A leucine on a surface helix of the RUN domain of human RUFY3 marks the middle of this binding site, with side chains of the binder gathered around it. That domain is the target, and the binder is an 88-residue miniprotein with three helices at the interface.

Target sequence: DSDYAPLQQFFVVMEHCLKHGLKAKKTFLGQNKSFWGPLELVEKLVPEAAEITASVKDLPGLKTPVGRGRAWLRLALMQKKLSEYMKALINKKELLSEFYEPNALMMEEEGAIIAGLLVGLNVIDANFCMKGE

Starting binder: SEERRRAREELRRLIRERAAELIRENARRLERERRGERVSDREKVDAIRAILNTLILIYYIFDVLEEGPSDIAEFISFLREVDEAENQ

Computed backbone of the complex, before any changes:
């Protein structure tokens, strides 16, 4: 794990990018979904993503939206689908605008740029340790 | 202010150009791997670090520069959080 410190730092930074400009509006039941809200939506755009979304919802230790979002990002990356899922989300601006203010990072051109950059992470395989040097 | 706005937009443009270069580099590396060429662990770590640094710069633009008078303490807290992830 520590040999891949940049990857752990990536997840922290990605989380902050996803949180930027999120509307303060409460959900219907008053729950704050944070960046989990948009990620949960991806399954509506790419049905394959439903597997990951169901998995994080079924994990007994992941009761908070933030915890689910973090697990979702990691699973999507391990499956080499993170860039594809983010591109799908970014391309649906009208749905995205339900979660984000107009000036949010993800609503600007930089959101698409980040989604494109994420393709570069597809060189990572299931062995995060990279100890097989 | 107008000068600050122009400087912010110029920085966004430069970072977009750097990101485009990285995207092309990443595509070439993935094609090498698809063809069965070896991509070393060091090269993979370097690629992740380049992506990480670019995202940090993008976030800085939106969190610090766009928000008016910067709250540098909040950005330092963000950087500290990123650094602490290394020590999990």
């Amino acid at each position: 794990d520590s040999d891949y410190a940049p990857l752990q730092q990536f997840f922290v930074v990605m989380e902050h990018c996803l949180k930027h400009g999120l509307k303060a509006k409460k959900t219907f039941l008053g729950q704050n979904k944070s960046f989990w809200g948009p990620l949960e939506l991806v399954e509506k755009l790419v049905p394959e993503a439903a597997e990951i979304t169901a998995s994080v919802k079924d994990l007994p230790g992941l009761k908070t939206p933030v915890g689910r979002g973090r697990a979702w990002l990691r699973l999507a990356l391990m499956q080499k689908k993170l860039s594809e899922y983010m591109k799908a989300l970014i391309n649906k601006k009208e749905l995205l605008s339900e979660f984000y203010e107009p000036n949010a990072l993800m609503m600007e051109e930089e959101g698409a740029i980040i989604a494109g950059l994420l393709v570069g992470l597809n060189v990572i395989d299931a062995n995060f340790c990279m100890k097989g040097e | 202010s107008e000068e600050r706005r122009r400087a912010r937009e110029e920085l966004r443009r430069l970072i977009r150009e750097r990101a485009a270069e990285l995207i092309r580099e990443n595509a070439r590396r993935l094609e090498r791997e698809r063809r069965g060429e070896r991509v070393s662990d060091r090269e993979k770590v370097d690629a992740i670090r380049a992506i990480l640094n670019t995202l940090i710069l993008i976030y800085y633009i939106f969190d610090v520069l766009e928000e008016g008078p910067s709250d540098i303490a909040e950005f330092i807290s963000f950087l500290r959080e990123v650094d602490e992830a290394e020590n999990q």

The leucine is target Leu117, part of a hydrophobic surface edged by polar and charged residues. Each round makes one or two swaps in the binder and compares the variant with the parent, the best design so far. All structures and outcomes here come from computed models of the interface, and none is measured.

## Round 1: positions 51 and 81

The first variant combines Ile51→Val and Glu81→Phe. Ile51, on helix 2, rests against target Leu117, Gly120 and Leu121. Glu81, on helix 3, touches target Val12 and hydrogen-bonds to target His16.

For this pair, the model expects binding to fall slightly, so the parent stays. Val51 no longer reaches Gly120, and Phe81 finds no lasting partner. Either the thinner packing or the lost hydrogen bond could be responsible.

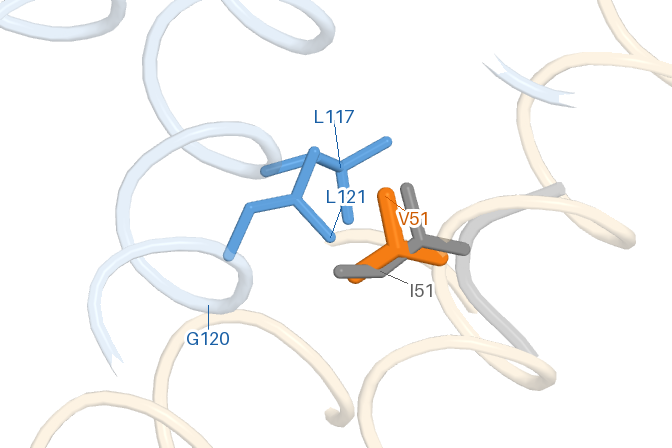
Ile51→Val beside target Leu117, Gly120 and Leu121, with the old side chain gray, the new one orange and target residues blue. Here and below, any dashes link polar atoms that lie close in one sampled model; the description keeps to bonds found in a majority of the models.

## Round 2: positions 41 and 62

Asp41→Arg and Phe62→His alter opposite ends of helix 2. Asp41 has no stable contact, while Phe62 lies among target His20, Leu105, Glu108 and Glu110.

The double mutation spares predicted affinity but does not displace the parent. Arg41 forms a salt bridge with target Asp3. His62 gives up His20 and Glu110 and hydrogen-bonds to the backbone of target Asn103. Gains at one end may offset losses at the other.

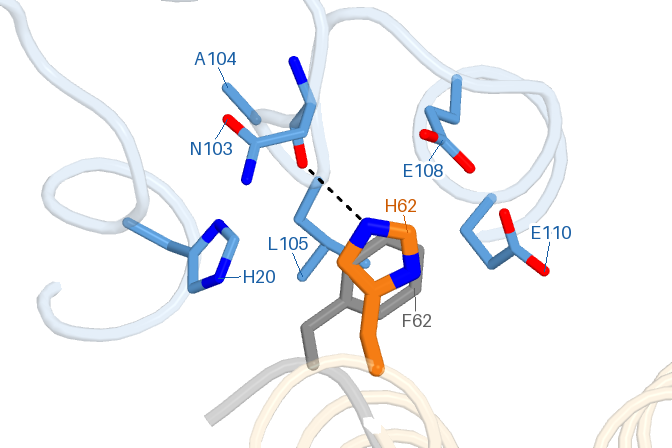
Phe62→His among target His20, Asn103, Leu105, Glu108 and Glu110.

## Round 3: position 54

Thr54→Val replaces a hydroxyl with a methyl where helix 2 meets target Leu117.

If this swap is made, predicted binding is likely to be comparable, and the parent stands. Valine touches the same leucine, which suggests that the branched shape matters more here than the hydroxyl.

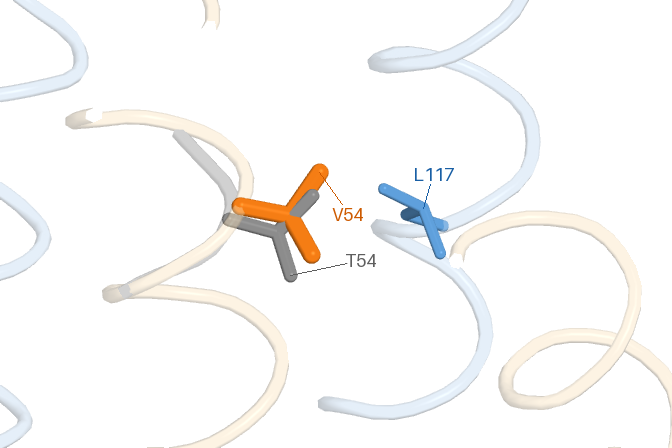
Thr54→Val next to target Leu117.

## Round 4: position 45

Val45→Ala trims a helix 2 residue that only grazes target Pro6.

A quick computational pass suggests the swap is binding-neutral, and it is set aside. Ala45 just brushes target Phe128, so there is probably little packing at stake in this parent.

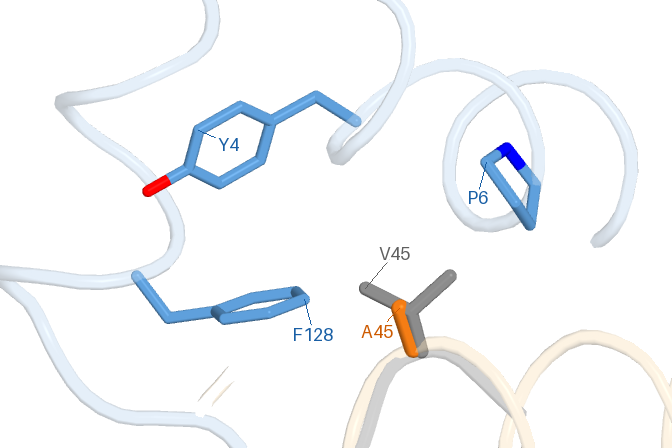
Val45→Ala near target Tyr4, Pro6 and Phe128.

## Round 5: position 56

Ile56→Met puts a longer, more flexible side chain where helix 2 touches target Val13.

The model expects binding to hold, leaving the parent in place. Methionine meets the same valine and nothing more, apparently exchanging one hydrophobic contact for an equivalent one.

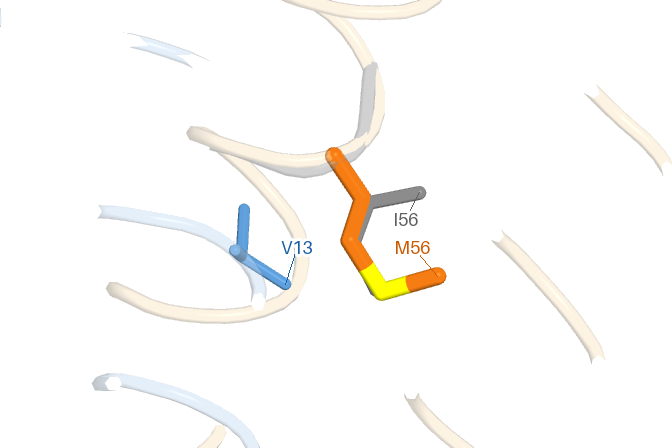
Ile56→Met beside target Val13.

## Round 6: position 23

Ile23→Met changes a helix 1 residue lying against target Gly116 and Leu117.

The mutation leaves modelled affinity about the same, and the parent is retained. Met23 also reaches target Ile113, and binder Asn26 gains a hydrogen bond to the backbone of Leu117. However, binder Arg16 loses some packing and its salt bridge to target Glu110, which may cancel the benefit.

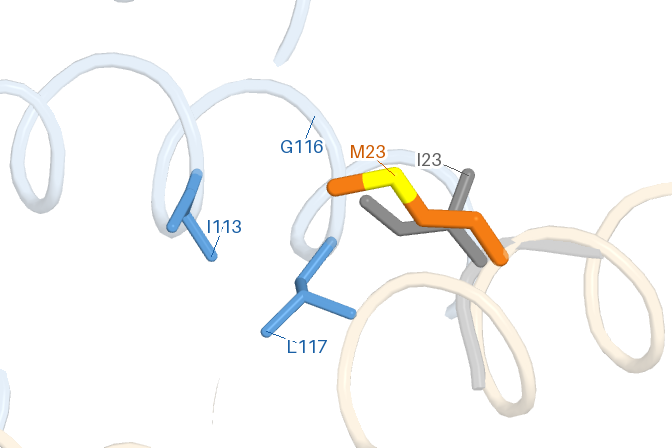
Ile23→Met with target Ile113, Gly116 and Leu117.

## Round 7: positions 58 and 62

Ile58→Arg and Phe62→Asn make two hydrophobic helix 2 positions polar. Both original residues touch target Leu105 and Glu110, and Ile58 also meets target Ile114.

With both swaps, computed binding is comparable, and the parent stays. Yet the binder adopts a different pose, in which neither new residue keeps a steady contact. The tie therefore says little about how the original pose would tolerate these side chains.

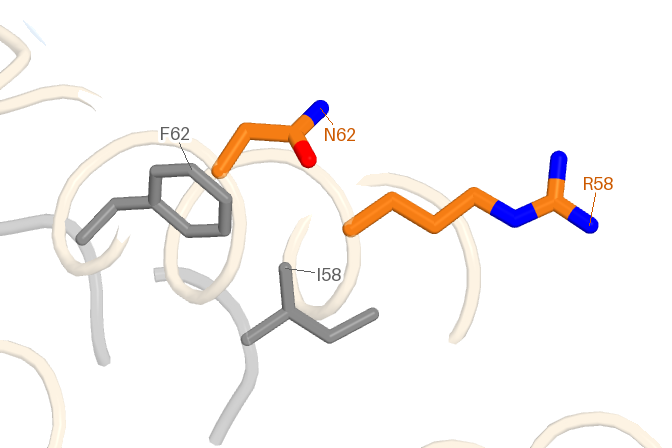
Ile58→Arg and Phe62→Asn, with the old binder overlaid on the new pose and no target residue near enough to draw.

## Round 8: position 85

Ala85→Gln enlarges a helix 3 residue that sits against target Gln8 and Gln9.

In the model this seems binding-neutral, and alanine remains. Gln85 extends to target Val12, but nearby binder residues Glu81 and Val82 each lose some packing, so contact appears merely to be redistributed.

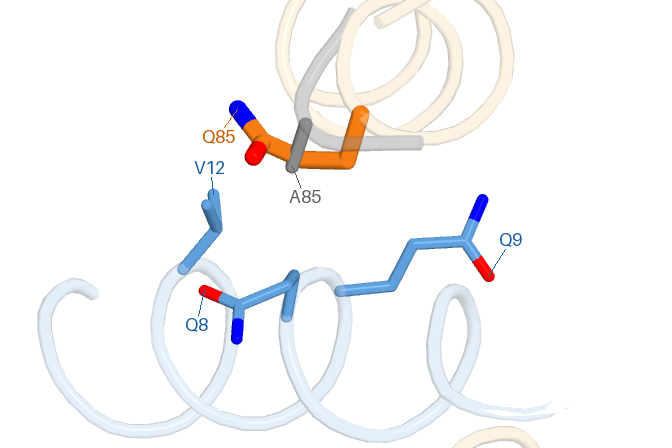
Ala85→Gln beside target Gln8, Gln9 and Val12.

## Round 9: position 86

Glu86→Ala removes a charge near the end of helix 3, where the glutamate touches target Ala5.

For this swap, the model expects binding to rise slightly, and the variant becomes the parent. Ala86 settles against target Gln9. A small, helix-favoring residue may suit this edge because it needs less water around it than a carboxylate does.

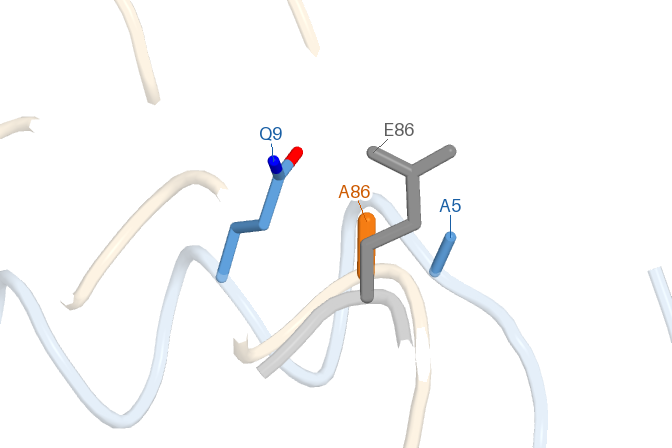
Glu86→Ala with target Ala5 and Gln9.

## Round 10: position 23

Ile23→Met is now made on the Ala86 parent, again replacing the isoleucine against target Gly116 and Leu117.

The mutation slightly boosts predicted affinity and is carried forward. As in round 6, Met23 adds target Ile113 and binder Asn26 hydrogen-bonds to the Leu117 backbone. The longer reach plausibly helps, but since the same gains accompany a tie in round 6, the benefit looks small and dependent on context.

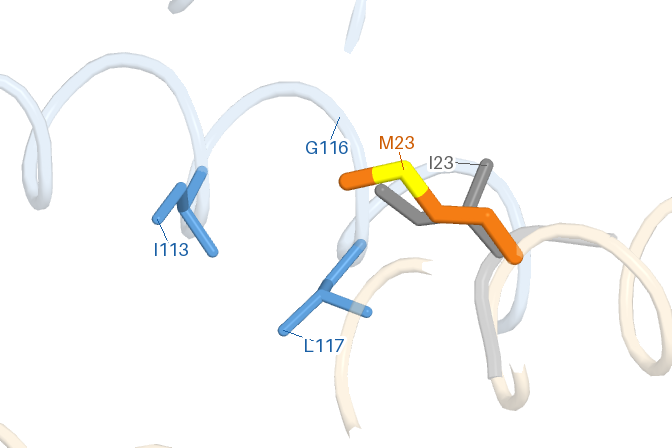
Ile23→Met against target Ile113, Gly116 and Leu117.

## Round 11: positions 51 and 52

Ile51→Val and Leu52→Asn change the middle of helix 2. In this parent, Ile51 touches target Gly120 and Leu121, and Leu52 touches target Gln9 and Val13.

If both are made, predicted binding is likely to be similar, so neither is kept. Both new residues contact target Phe10, and Asn52 hydrogen-bonds to the backbone of target Pro6. That bond may compensate for the loss of hydrophobic bulk.

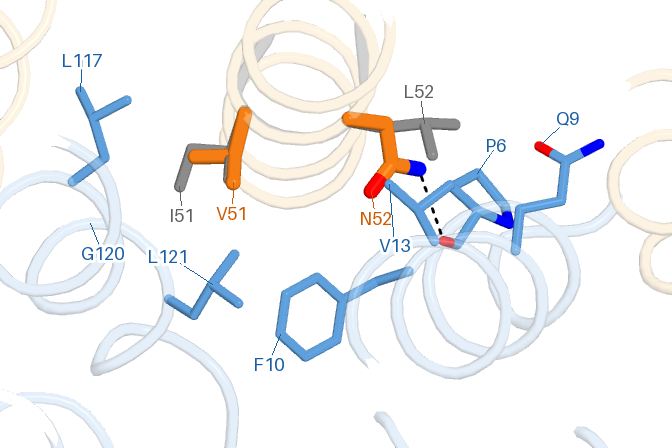
Ile51→Val and Leu52→Asn amid target Pro6, Gln9, Phe10, Val13, Gly120 and Leu121.

## Round 12: positions 33 and 45

Glu33→Val on helix 1 is paired with Val45→Ala on helix 2. Glu33 leans on target Val123, and Val45 now meets target Phe128.

In the model the pair seems to help binding plainly, and both swaps enter the parent. Val33 only skims Val123, while Ala45 touches target Asp3. Elsewhere, binder Val39 reaches Val123 and binder Asp41 hydrogen-bonds to target Tyr4. Smaller side chains may let this end of the binder settle closer. Neither swap can take sole credit, and Val45→Ala alone is neutral on the starting design.

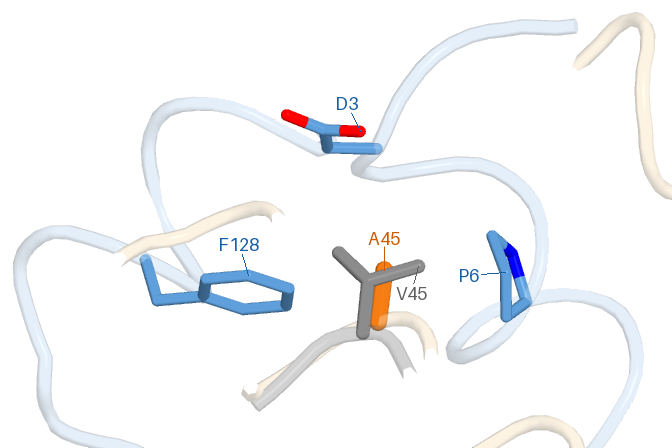
Val45→Ala near target Asp3, Pro6 and Phe128.

## Round 13: position 44

Lys44→Ile replaces a helix 2 lysine that lies along target Val123 and Phe128 and forms a salt bridge with target Asp125.

The model expects binding to hold, and the parent is unchanged. Ile44 keeps both hydrophobic contacts without the salt bridge, suggesting that nonpolar packing does much of the work here.

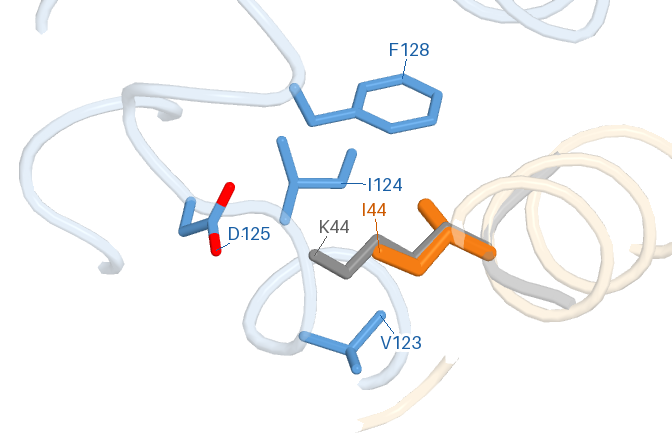
Lys44→Ile beside target Val123, Ile124, Asp125 and Phe128.

## Round 14: positions 29 and 52

Arg29→Leu comes with Leu52→Val. Arg29, on helix 1, touches target Val123, while Leu52 now sits among target Pro6, Gln9 and Phe10.

The double mutation compromises predicted affinity and is dropped. Leu29 retains Val123, but Val52 loses Pro6, and the hydrogen bonds from binder Asn26 and Asp41 to target Leu117 and Tyr4 disappear. The interface seems to loosen in several places, though this round cannot separate the two swaps.

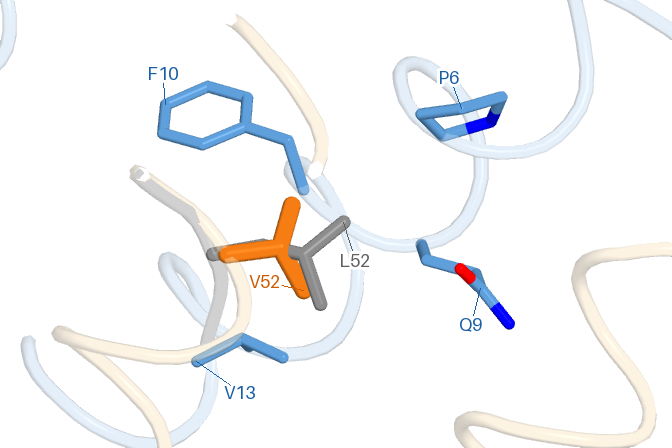
Leu52→Val among target Pro6, Gln9, Phe10 and Val13.

## Round 15: position 31

Glu31→Ala shortens a helix 1 residue that makes no consistent contact with the target.

With this swap, computed binding is likely to be comparable, and the parent stays. Ala31 is likewise out of contact, which probably explains why the lost charge matters so little.

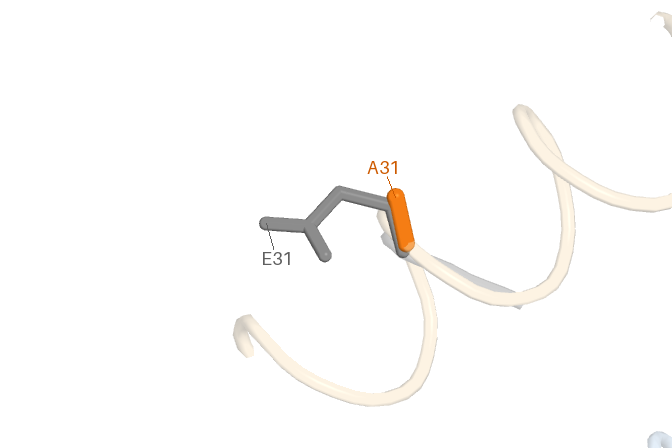
Glu31→Ala, with no target residue close enough to show.

## Round 16: position 52

Leu52→Val is made alone, shortening the side chain that touches target Pro6, Gln9 and Phe10.

The prediction looks neutral for binding, and leucine stays. Val52 again loses Pro6, so that loss alone seems affordable. The decline in round 14 thus probably comes from Arg29→Leu or from the combination.

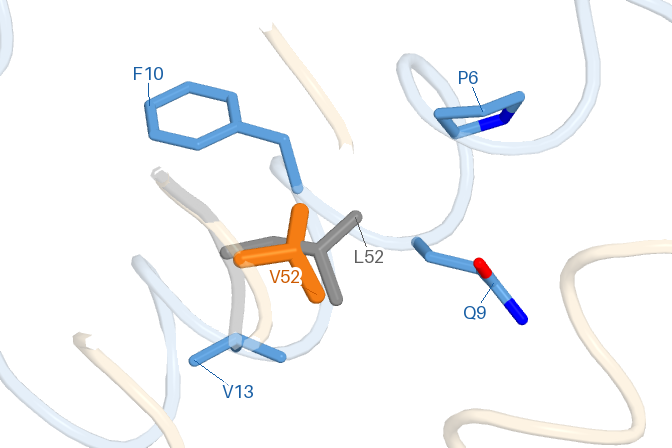
Leu52→Val beside target Pro6, Gln9, Phe10 and Val13.

## Round 17: positions 52 and 62

Leu52→Ile and Phe62→Tyr both lie on helix 2. Leu52 touches target Pro6, Gln9 and Phe10, and Phe62 touches target His20, Leu105, Glu108 and Glu110.

For this pair, the model expects binding to hold, so the parent remains. Both new residues keep those neighbors. Tyr62 gains a hydrogen bond to Glu110 but lacks the one from the Phe62 backbone to His20, perhaps an even exchange.

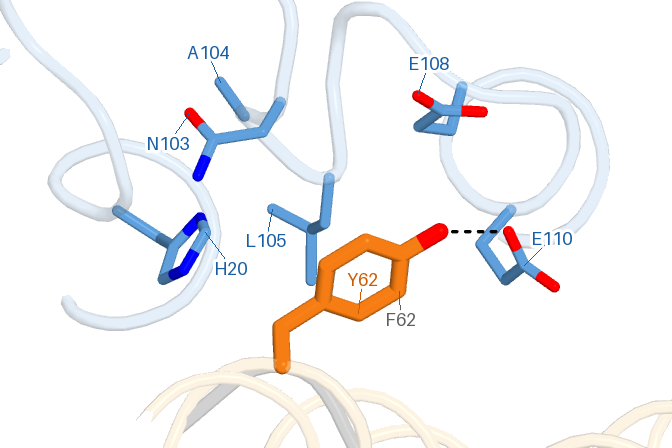
Phe62→Tyr among target His20, Leu105, Glu108 and Glu110.

## The best design and its interface

The top-ranked variant is that of round 12, carrying Ile23→Met, Glu33→Val, Val45→Ala and Glu86→Ala. Its predicted binding is far better than that of the start, and its interface is modelled with confidence.

Final binder: SEERRRAREELRRLIRERAAELMRENARRLERVRRGERVSDREKADAIRAILNTLILIYYIFDVLEEGPSDIAEFISFLREVDEAANQ

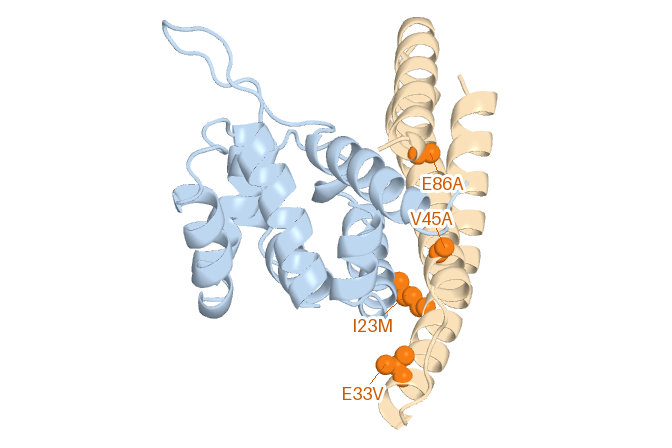
The final complex, with the target pale blue, the binder pale orange and side chains that differ from the start as orange spheres.

The predictions favor a largely hydrophobic helix 2 laid across the site. Binder Ile48, Ile51, Leu52, Leu55 and Ile58 cover target Pro6, Phe10, Val13, Ile114, Leu117 and Leu121. Position 52 accepts some variation, and a ring at position 62, whether phenylalanine, tyrosine or histidine, preserves contact with target Leu105. Along helix 1, nonpolar side chains at positions 19, 22 and 23 enclose target Leu117, with methionine at 23 offering a slight, context-dependent advantage. On helix 3, Phe78 and Val82 cover target Val13, while Glu81 hydrogen-bonds to target His16.

At the edges, the predictions favor small, uncharged residues: alanine at 86, and valine at 33 together with alanine at 45. Extra contacts alone, as with Gln85, do not ensure a better rank.

The combinations to avoid are Ile51→Val with Glu81→Phe, which slightly lowers predicted binding, and Arg29→Leu with Leu52→Val, which plainly lowers it. Each shrinks a central side chain while replacing a charged interface residue with a bulky hydrophobic one. Making positions 58 and 62 polar together also deserves caution, because it changes the modelled pose without any predicted gain.